A histidine sits in the middle of our site, on a helix lined with leucine, valine and alanine, a polar ring in largely nonpolar surroundings. It belongs to an AraC family transcriptional regulator from the Rhizobium/Agrobacterium group.

Here is the target, possibly one domain of that protein: MAAGEKIAECFGTENARFLRSRPLRRAELSITHLWCQYDDGDNVVDFPADDAFLVVLYLIDVEHRDIWLDRPPAPIKTYPKGSICLVSLRQGATIAIRGNFEALVFHVPCALLAELADEAGEPRVNDLAVCRGAEDQTVRSIGSAILPLFDLADDVRDRLLPHVALAFNAHIAHRYGHLGNLQ

And here is the 73-residue minibinder we started from: DDDDDDDDEEEIIEKLAPVYIKVYKILRKSGFDRYAKLVLRHIADYFSSIFDAKGSKKAKQVLKVIEKLMKED

The two are predicted to dock like this:
């Protein structure tokens, strides 16, 4: 099952659209547009461990909290439309959502960050700085520009999406990456 | 005329081109020159390919900007 389909399954929704691209040669960026409506309780979404990160761009105001299944949940927080969360999946992640949810979810494998660094001739990015509710105009602008790609023919999408994916991942590596030592 | 997808692609690249240029410039200013060069070269390859295949006026405009940026390297 592809990464985007796994993400939609974690949210328990069939309201999803998928884009996938290999911007270089091997590793794949997956972009999932998903939407769903939860009740006002705690609707648990559990992401299994994966050697990847999620960059979540909210397309509406959303409410969710981080939870530990064996501990009390964190306080609920509101994340405004256009903000992002960067989530590490390396140890899995669990959140509880309520109300309406709509987002673009970028699944960024560690292998893609490594391939980008190798292609550039730079030390590999070992980790990404996680964040909750950050402002990132570049991610917001990319998200806004690519929404029409979900409706386009495969050949147009296949020409455009690798270059979008490359620019996106270079930005993520720069802004959130822990690059190797400059020796 | 017979490629509605070509018109849609032109509209998308018009929105994406300034984002690509912004990403390049931020990477350069931050000392990430090798990432910046990688991004710029791959974007140049894309816009060259659609200009060669379709004669896109917007791709030609973007290529002129990219050529100026490459000379600054």
């Amino acid at each position: 099952m592809a990464a985007g389909e796994k993400i939609a399954e974690c949210f328990g929704t069939e309201n999803a659209r998928f884009l996938r691209s290999r911007p270089l040669r091997r590793a794949e960026l997956s972009i999932t547009h998903l939407w769903c409506q939860y009740d006002d309780g705690d609707n648990v979404v559990d992401f299994p461990a994966d050697d990847a990160f999620l960059v979540v761009l909210y397309l509406i105001d959303v409410e969710h909290r981080d939870i530990w299944l064996d501990r009390p949940p964190a306080p609920i927080k509101t994340y405004p439309k256009g903000s992002i969360c960067l989530v590490s999946l390396r140890q899995g992640a669990t959140i509880a959502i309520r109300g309406n949810f709509e987002a673009l979810v970028f699944h960024v494998p560690c292998a893609l960050l490594a391939e980008l660094a190798d292609e550039a001739g730079e030390p590999r990015v070992n980790d990404l700085a996680v964040c909750r509710g950050a402002e990132d105009q570049t991610v917001r602008s990319i998200g806004s520009a690519i929404l029409p790609l979900f409706d386009l023919a495969d050949d147009v999408r296949d020409r455009l999406l690798p270059h979008v994916a490359l620019a996106f991942n270079a930005h993520i590596a720069h802004r959130y990456g822990h690059l190797g030592n400059l020796q | 005329d017979d490629d509605d997808d070509d018109d849609d692609e032109e509209e998308i690249i018009e929105k994406l081109a300034p984002v690509y240029i912004k990403v390049y410039k931020i990477l350069r200013k931050s000392g990430f020159d090798r990432y910046a060069k990688l991004v710029l070269r791959h974007i140049a390859d894309y816009f060259s390919s659609i200009f060669d295949a379709k004669g896109s006026k917007k791709a030609k405009q973007v290529l002129k900007v990219i050529e100026k940026l490459m000379k600054e390297d």

Every structure and binding outcome here was predicted by computer, with a model judging each interface, and none was measured.

That histidine is H163. All the residues I name above 100 are the target's, and the rest are the binder's. The binder's first helix ran from target L152 and R159 past H163 to H174, while its second came back from A120 toward R159. A script made each replacement on the best design so far, which I'll call the current lead.

## Candidate 1: V39L

With V39L, the design was expected to be a far stronger binder than the start. Valine, on the second helix, had only grazed target L166 and A170, whereas leucine settled against L166 and A167. Its extra carbon probably let it fill nonpolar space that valine could not reach. This became the current lead.

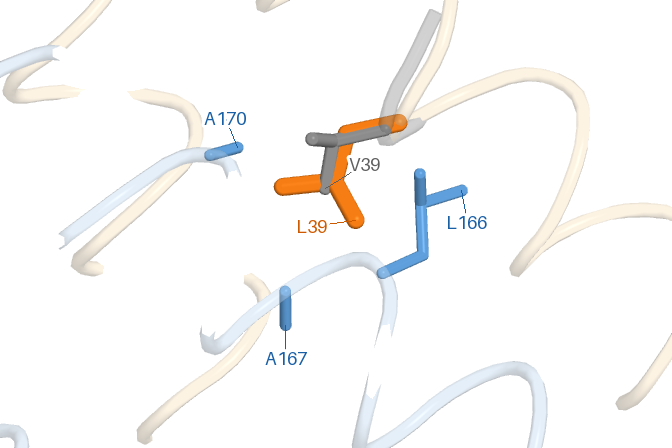
V39L is shown with the old side chain in gray, the new one in orange, and target L166, A167 and A170 in blue. Here and below, any dashes link polar atoms that lie close in one sampled model; some don't hold up in repeat predictions, and the text doesn't count them.

## Candidate 2: D8K

D8K outperformed the current lead in silico. Both side chains lay against target L152, early in the first helix, but binder D5 no longer sat near the like-charged target D155, and binder L38 gained contact with L166. A lysine in this very acidic stretch may have eased repulsion. It was carried forward with V39L.

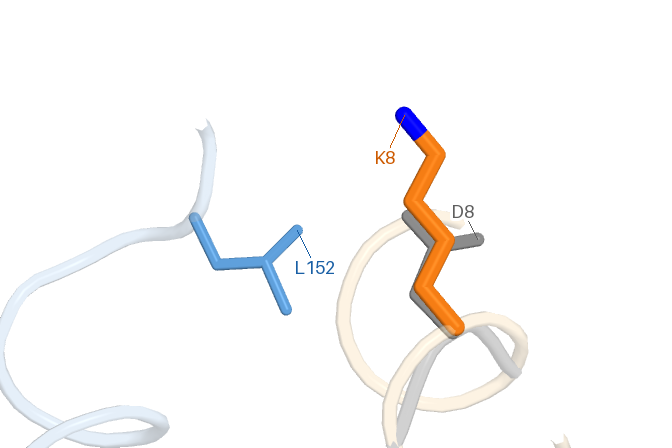
D8K is shown beside target L152.

## Candidate 3: Y46L

Y46L was far inferior by the score. The second-helix tyrosine had spanned target R159, L160 and H163, and leucine lost L160. A broad ring apparently covered this surface better than a shorter, branched chain.

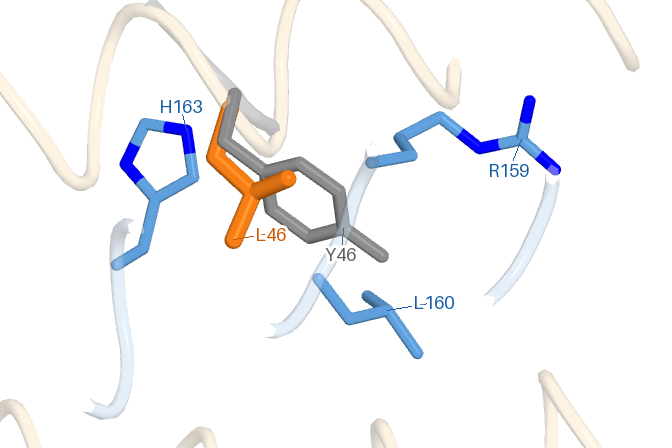
Y46L appears with target R159, L160 and H163.

## Candidate 4: I12V

I12V underperformed the current lead in silico. Valine kept the first-helix isoleucine's contacts with target L149 and L160 and even added P148, although binder V23 parted from H171. Less nonpolar bulk may have mattered, but the contacts gave no clear explanation.

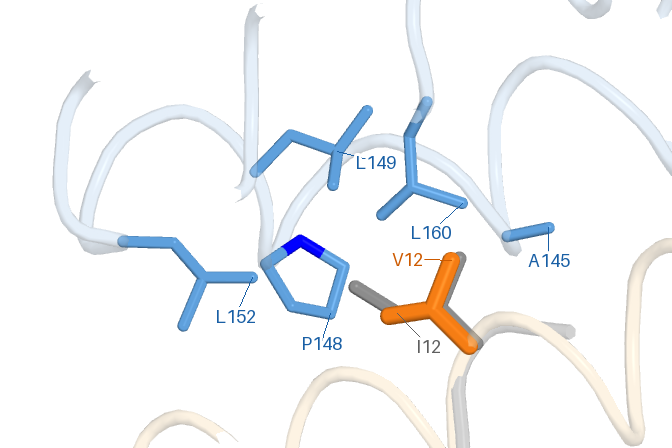
I12V is drawn among target A145, P148, L149, L152 and L160.

## Candidate 5: E9A

E9A was expected to make a much weaker binder. From the first helix, glutamate had rested on target V156 and L160 and formed a salt bridge with R159. Alanine lost the bridge and only brushed the nonpolar pair, so both charge and reach probably counted.

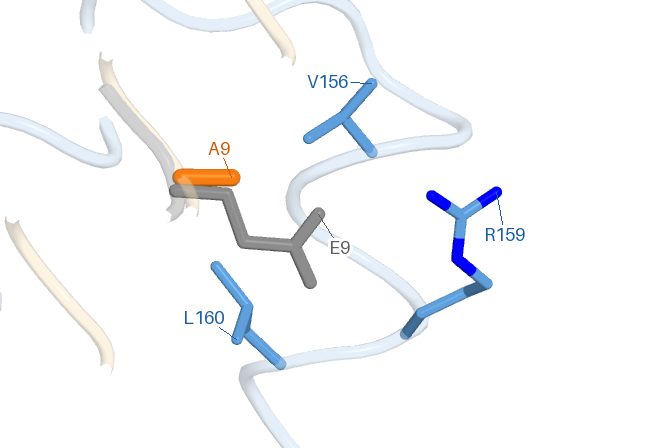
E9A is shown with target V156, R159 and L160.

## Candidate 6: D5G

D5G came out about level with the current lead by the score. Near the binder's N-terminus, aspartate had hydrogen-bonded to the backbone of target A153, while glycine merely skimmed V156. That bond seemed to be worth little, and the replacement was not kept.

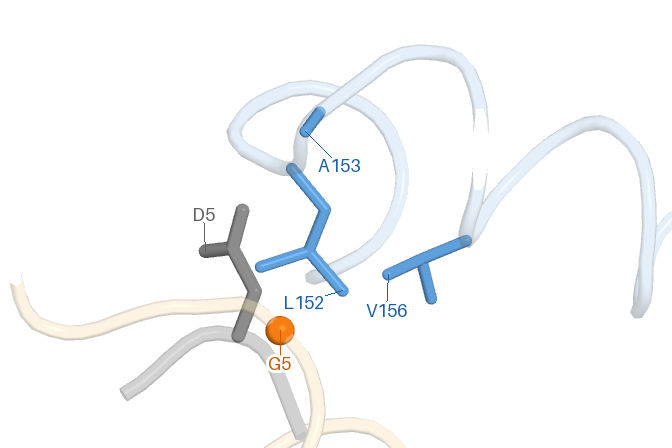
D5G appears beside target L152, A153 and V156.

## Candidate 7: Y20Q

In silico, Y20Q underperformed by a wide margin. The first-helix tyrosine had nestled against target H163, V164 and A167, hydrogen-bonding to H163 and to the backbone of V164. Glutamine kept only a hydrogen bond to H163, which suggested that a polar link could not stand in for the ring's broad contact.

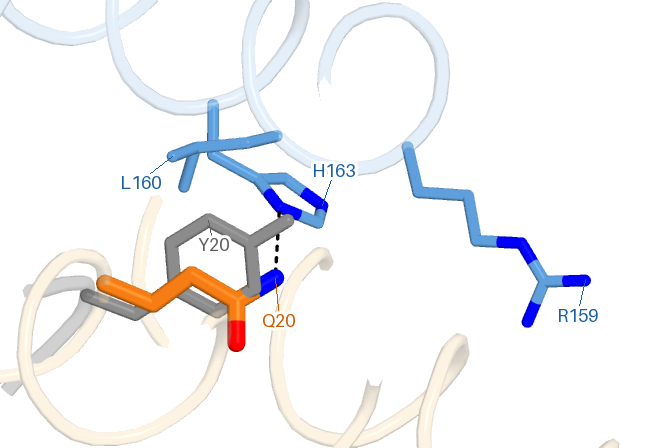
Y20Q is shown with target R159, L160 and H163, the old binder overlaid on the new pose.

## Candidate 8: K22N

K22N left predicted binding essentially unchanged. Lysine, on the first helix, had hardly reached target Q137, and asparagine was similarly distant from T138. This position probably lay too far out on the rim to contribute, and the current lead stood.

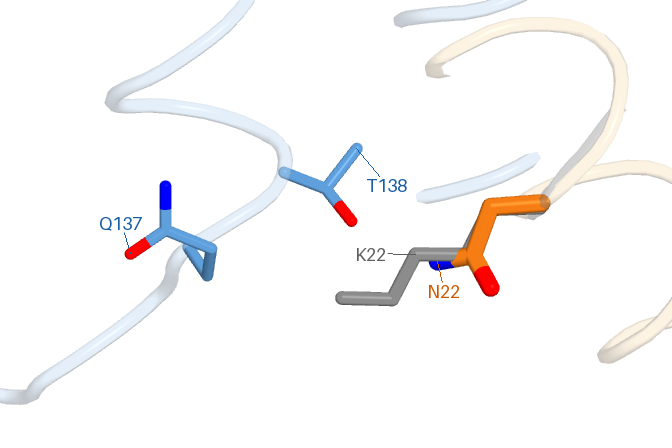
K22N is drawn near target Q137 and T138.

## Candidate 9: I43F

By the score, I43F was greatly inferior. Isoleucine, on the second helix, had made only glancing contact with target H163. Phenylalanine reached A167, but binder Y20 lost its bond to the V164 backbone, and binder V23 and L38 came away from H171 and L166, respectively. The larger ring may have crowded its neighbors.

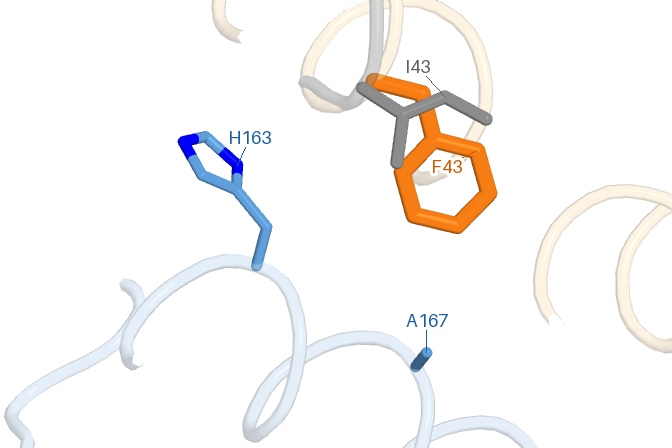
I43F appears with target H163 and A167.

## Candidate 10: L16A

A far weaker binder was expected from L16A. Leucine, midway along the first helix, had pressed against target A145 and I146, while alanine scarcely met A145. Binder Y20 also lost its A167 contact and its bond to the V164 backbone. Removing this nonpolar bulk seemed to unsettle the next turn of the helix too.

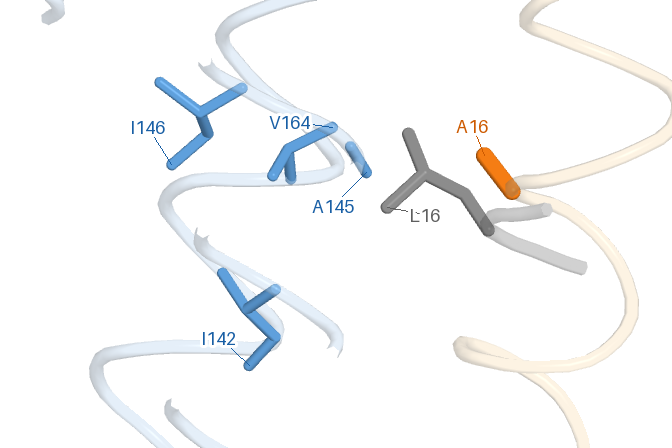
L16A is shown among target I142, A145, I146 and V164.

## Candidate 11: H42Q

H42Q heavily underperformed the current lead in silico. The second-helix histidine had leaned on target L166, whereas glutamine touched H163 and hydrogen-bonded to it. The binder shifted, gaining some contacts but losing its E9 salt bridge to R159 and the contacts of K8 with L152 and I12 with L149. The rearrangement probably cost more than the new bond returned.

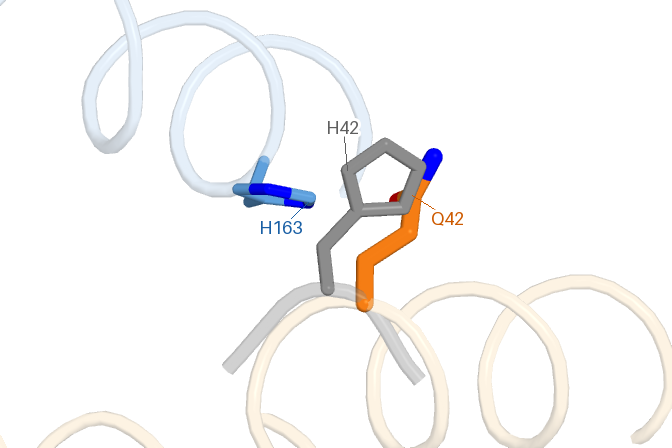
H42Q is drawn beside target H163, with the old binder superimposed on the new pose.

## Candidate 12: E9N

E9N proved far inferior by the score. Asparagine only brushed target L152 and V156, giving up glutamate's hold on V156 and L160 and its bridge to R159. As with alanine, a shorter, neutral side chain apparently could not do the job, even a polar one.

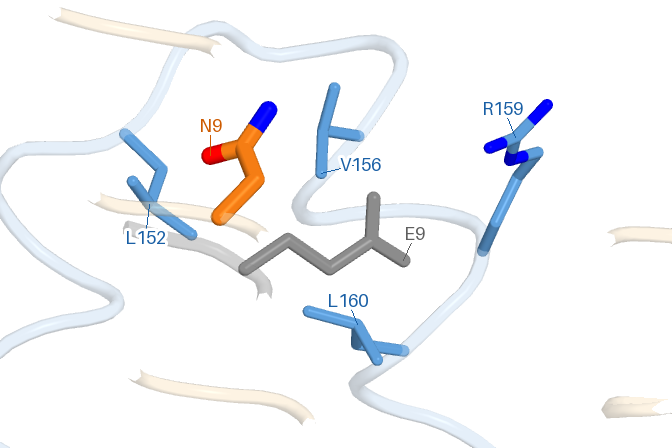
E9N appears with target L152, V156, R159 and L160.

## Candidate 13: Y20H

Y20H was expected to bind much more weakly than the current lead. Histidine still lay against target H163 and bonded to its backbone, but tyrosine's contacts with V164 and A167 were gone. Taken with glutamine, this suggested that engaging H163 alone was insufficient, even with an aromatic ring.

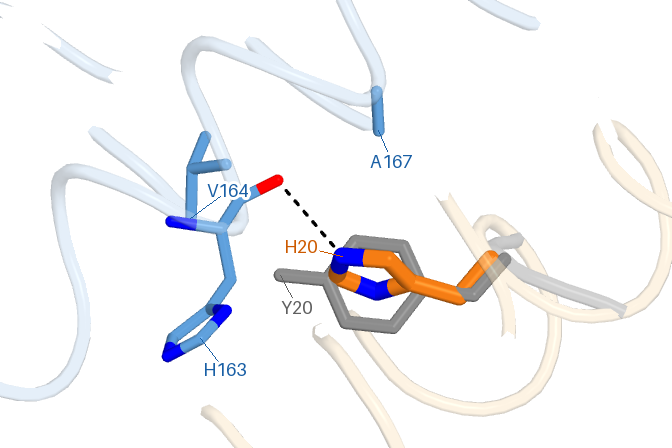
Y20H is shown against target H163, V164 and A167.

## Candidate 14: L16N

L16N underperformed sharply in silico. Asparagine kept target A145 but lost I146, and binder Y20 gave up the same contacts as it had with L16A. Since asparagine is closer to leucine in shape, the position probably needed nonpolar character as well as size.

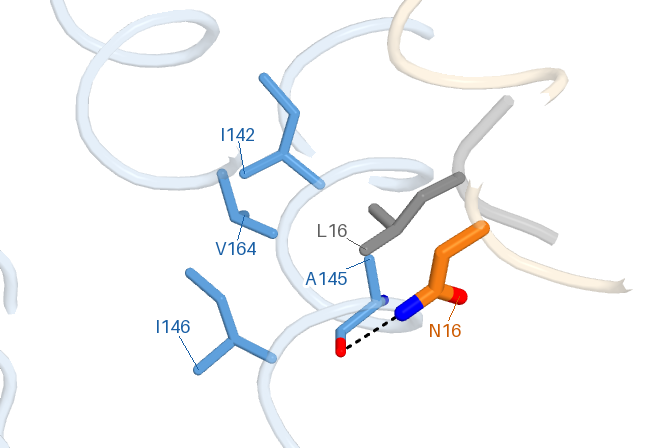
L16N is drawn among target I142, A145, I146 and V164.

## Candidate 15: R34G

R34G was superior to the current lead by the score. At the start of the second helix, arginine had lain across target A120, G121 and E122 and bonded to the G121 backbone. Glycine instead hydrogen-bonded to E122 through its own backbone, and binder Y35 gained A173, though V23 lost H171. Removing the long side chain may have let this end of the helix seat better. The replacement was kept.

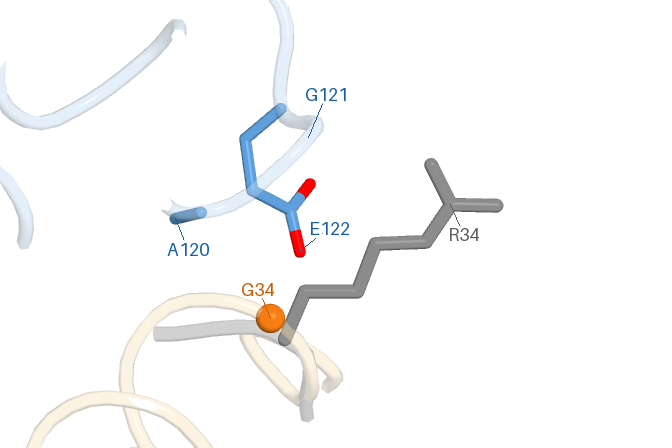
R34G appears beside target A120, G121 and E122.

## The resulting design

The best design overall carried D8K + R34G + V39L and was expected to be a far stronger binder than the start, with a confidently predicted interface.

Its sequence was: DDDDDDDKEEEIIEKLAPVYIKVYKILRKSGFDGYAKLLLRHIADYFSSIFDAKGSKKAKQVLKVIEKLMKED

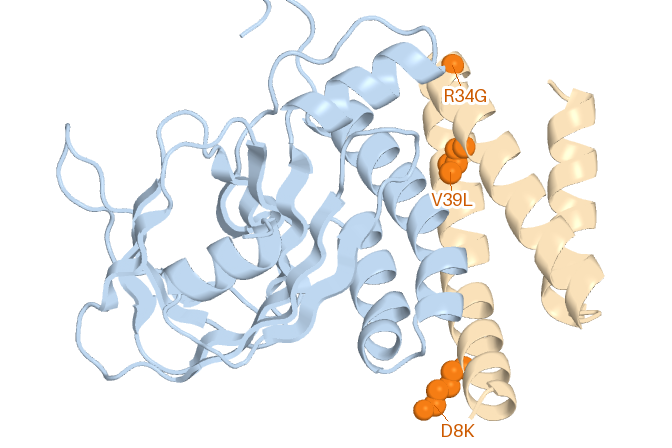
The whole complex is shown with the target in pale blue, the binder in pale orange, and D8K, R34G and V39L as orange spheres.

So what does this target want? The predictions favored a nonpolar core with aromatic rings around target H163: binder Y20 reaching on to V164 and A167, and Y46 covering R159 and L160. Around those, they favored full-sized aliphatic side chains, with isoleucine at 12 against L149 and L160, leucine at 16 against A145 and I146, and leucine at 39 against A167.

They also favored glutamate at binder position 9 to pair with target R159, histidine at 42 beside L166, lysine over aspartate at 8, and glycine over arginine at 34. Positions 5 and 22 each tolerated the one replacement tried. What the predictions argued against was shrinking the core side chains or making them polar, putting a short neutral residue at 9, adding a bulky ring at 43, or gaining a hydrogen bond to H163 at the expense of the surrounding fit.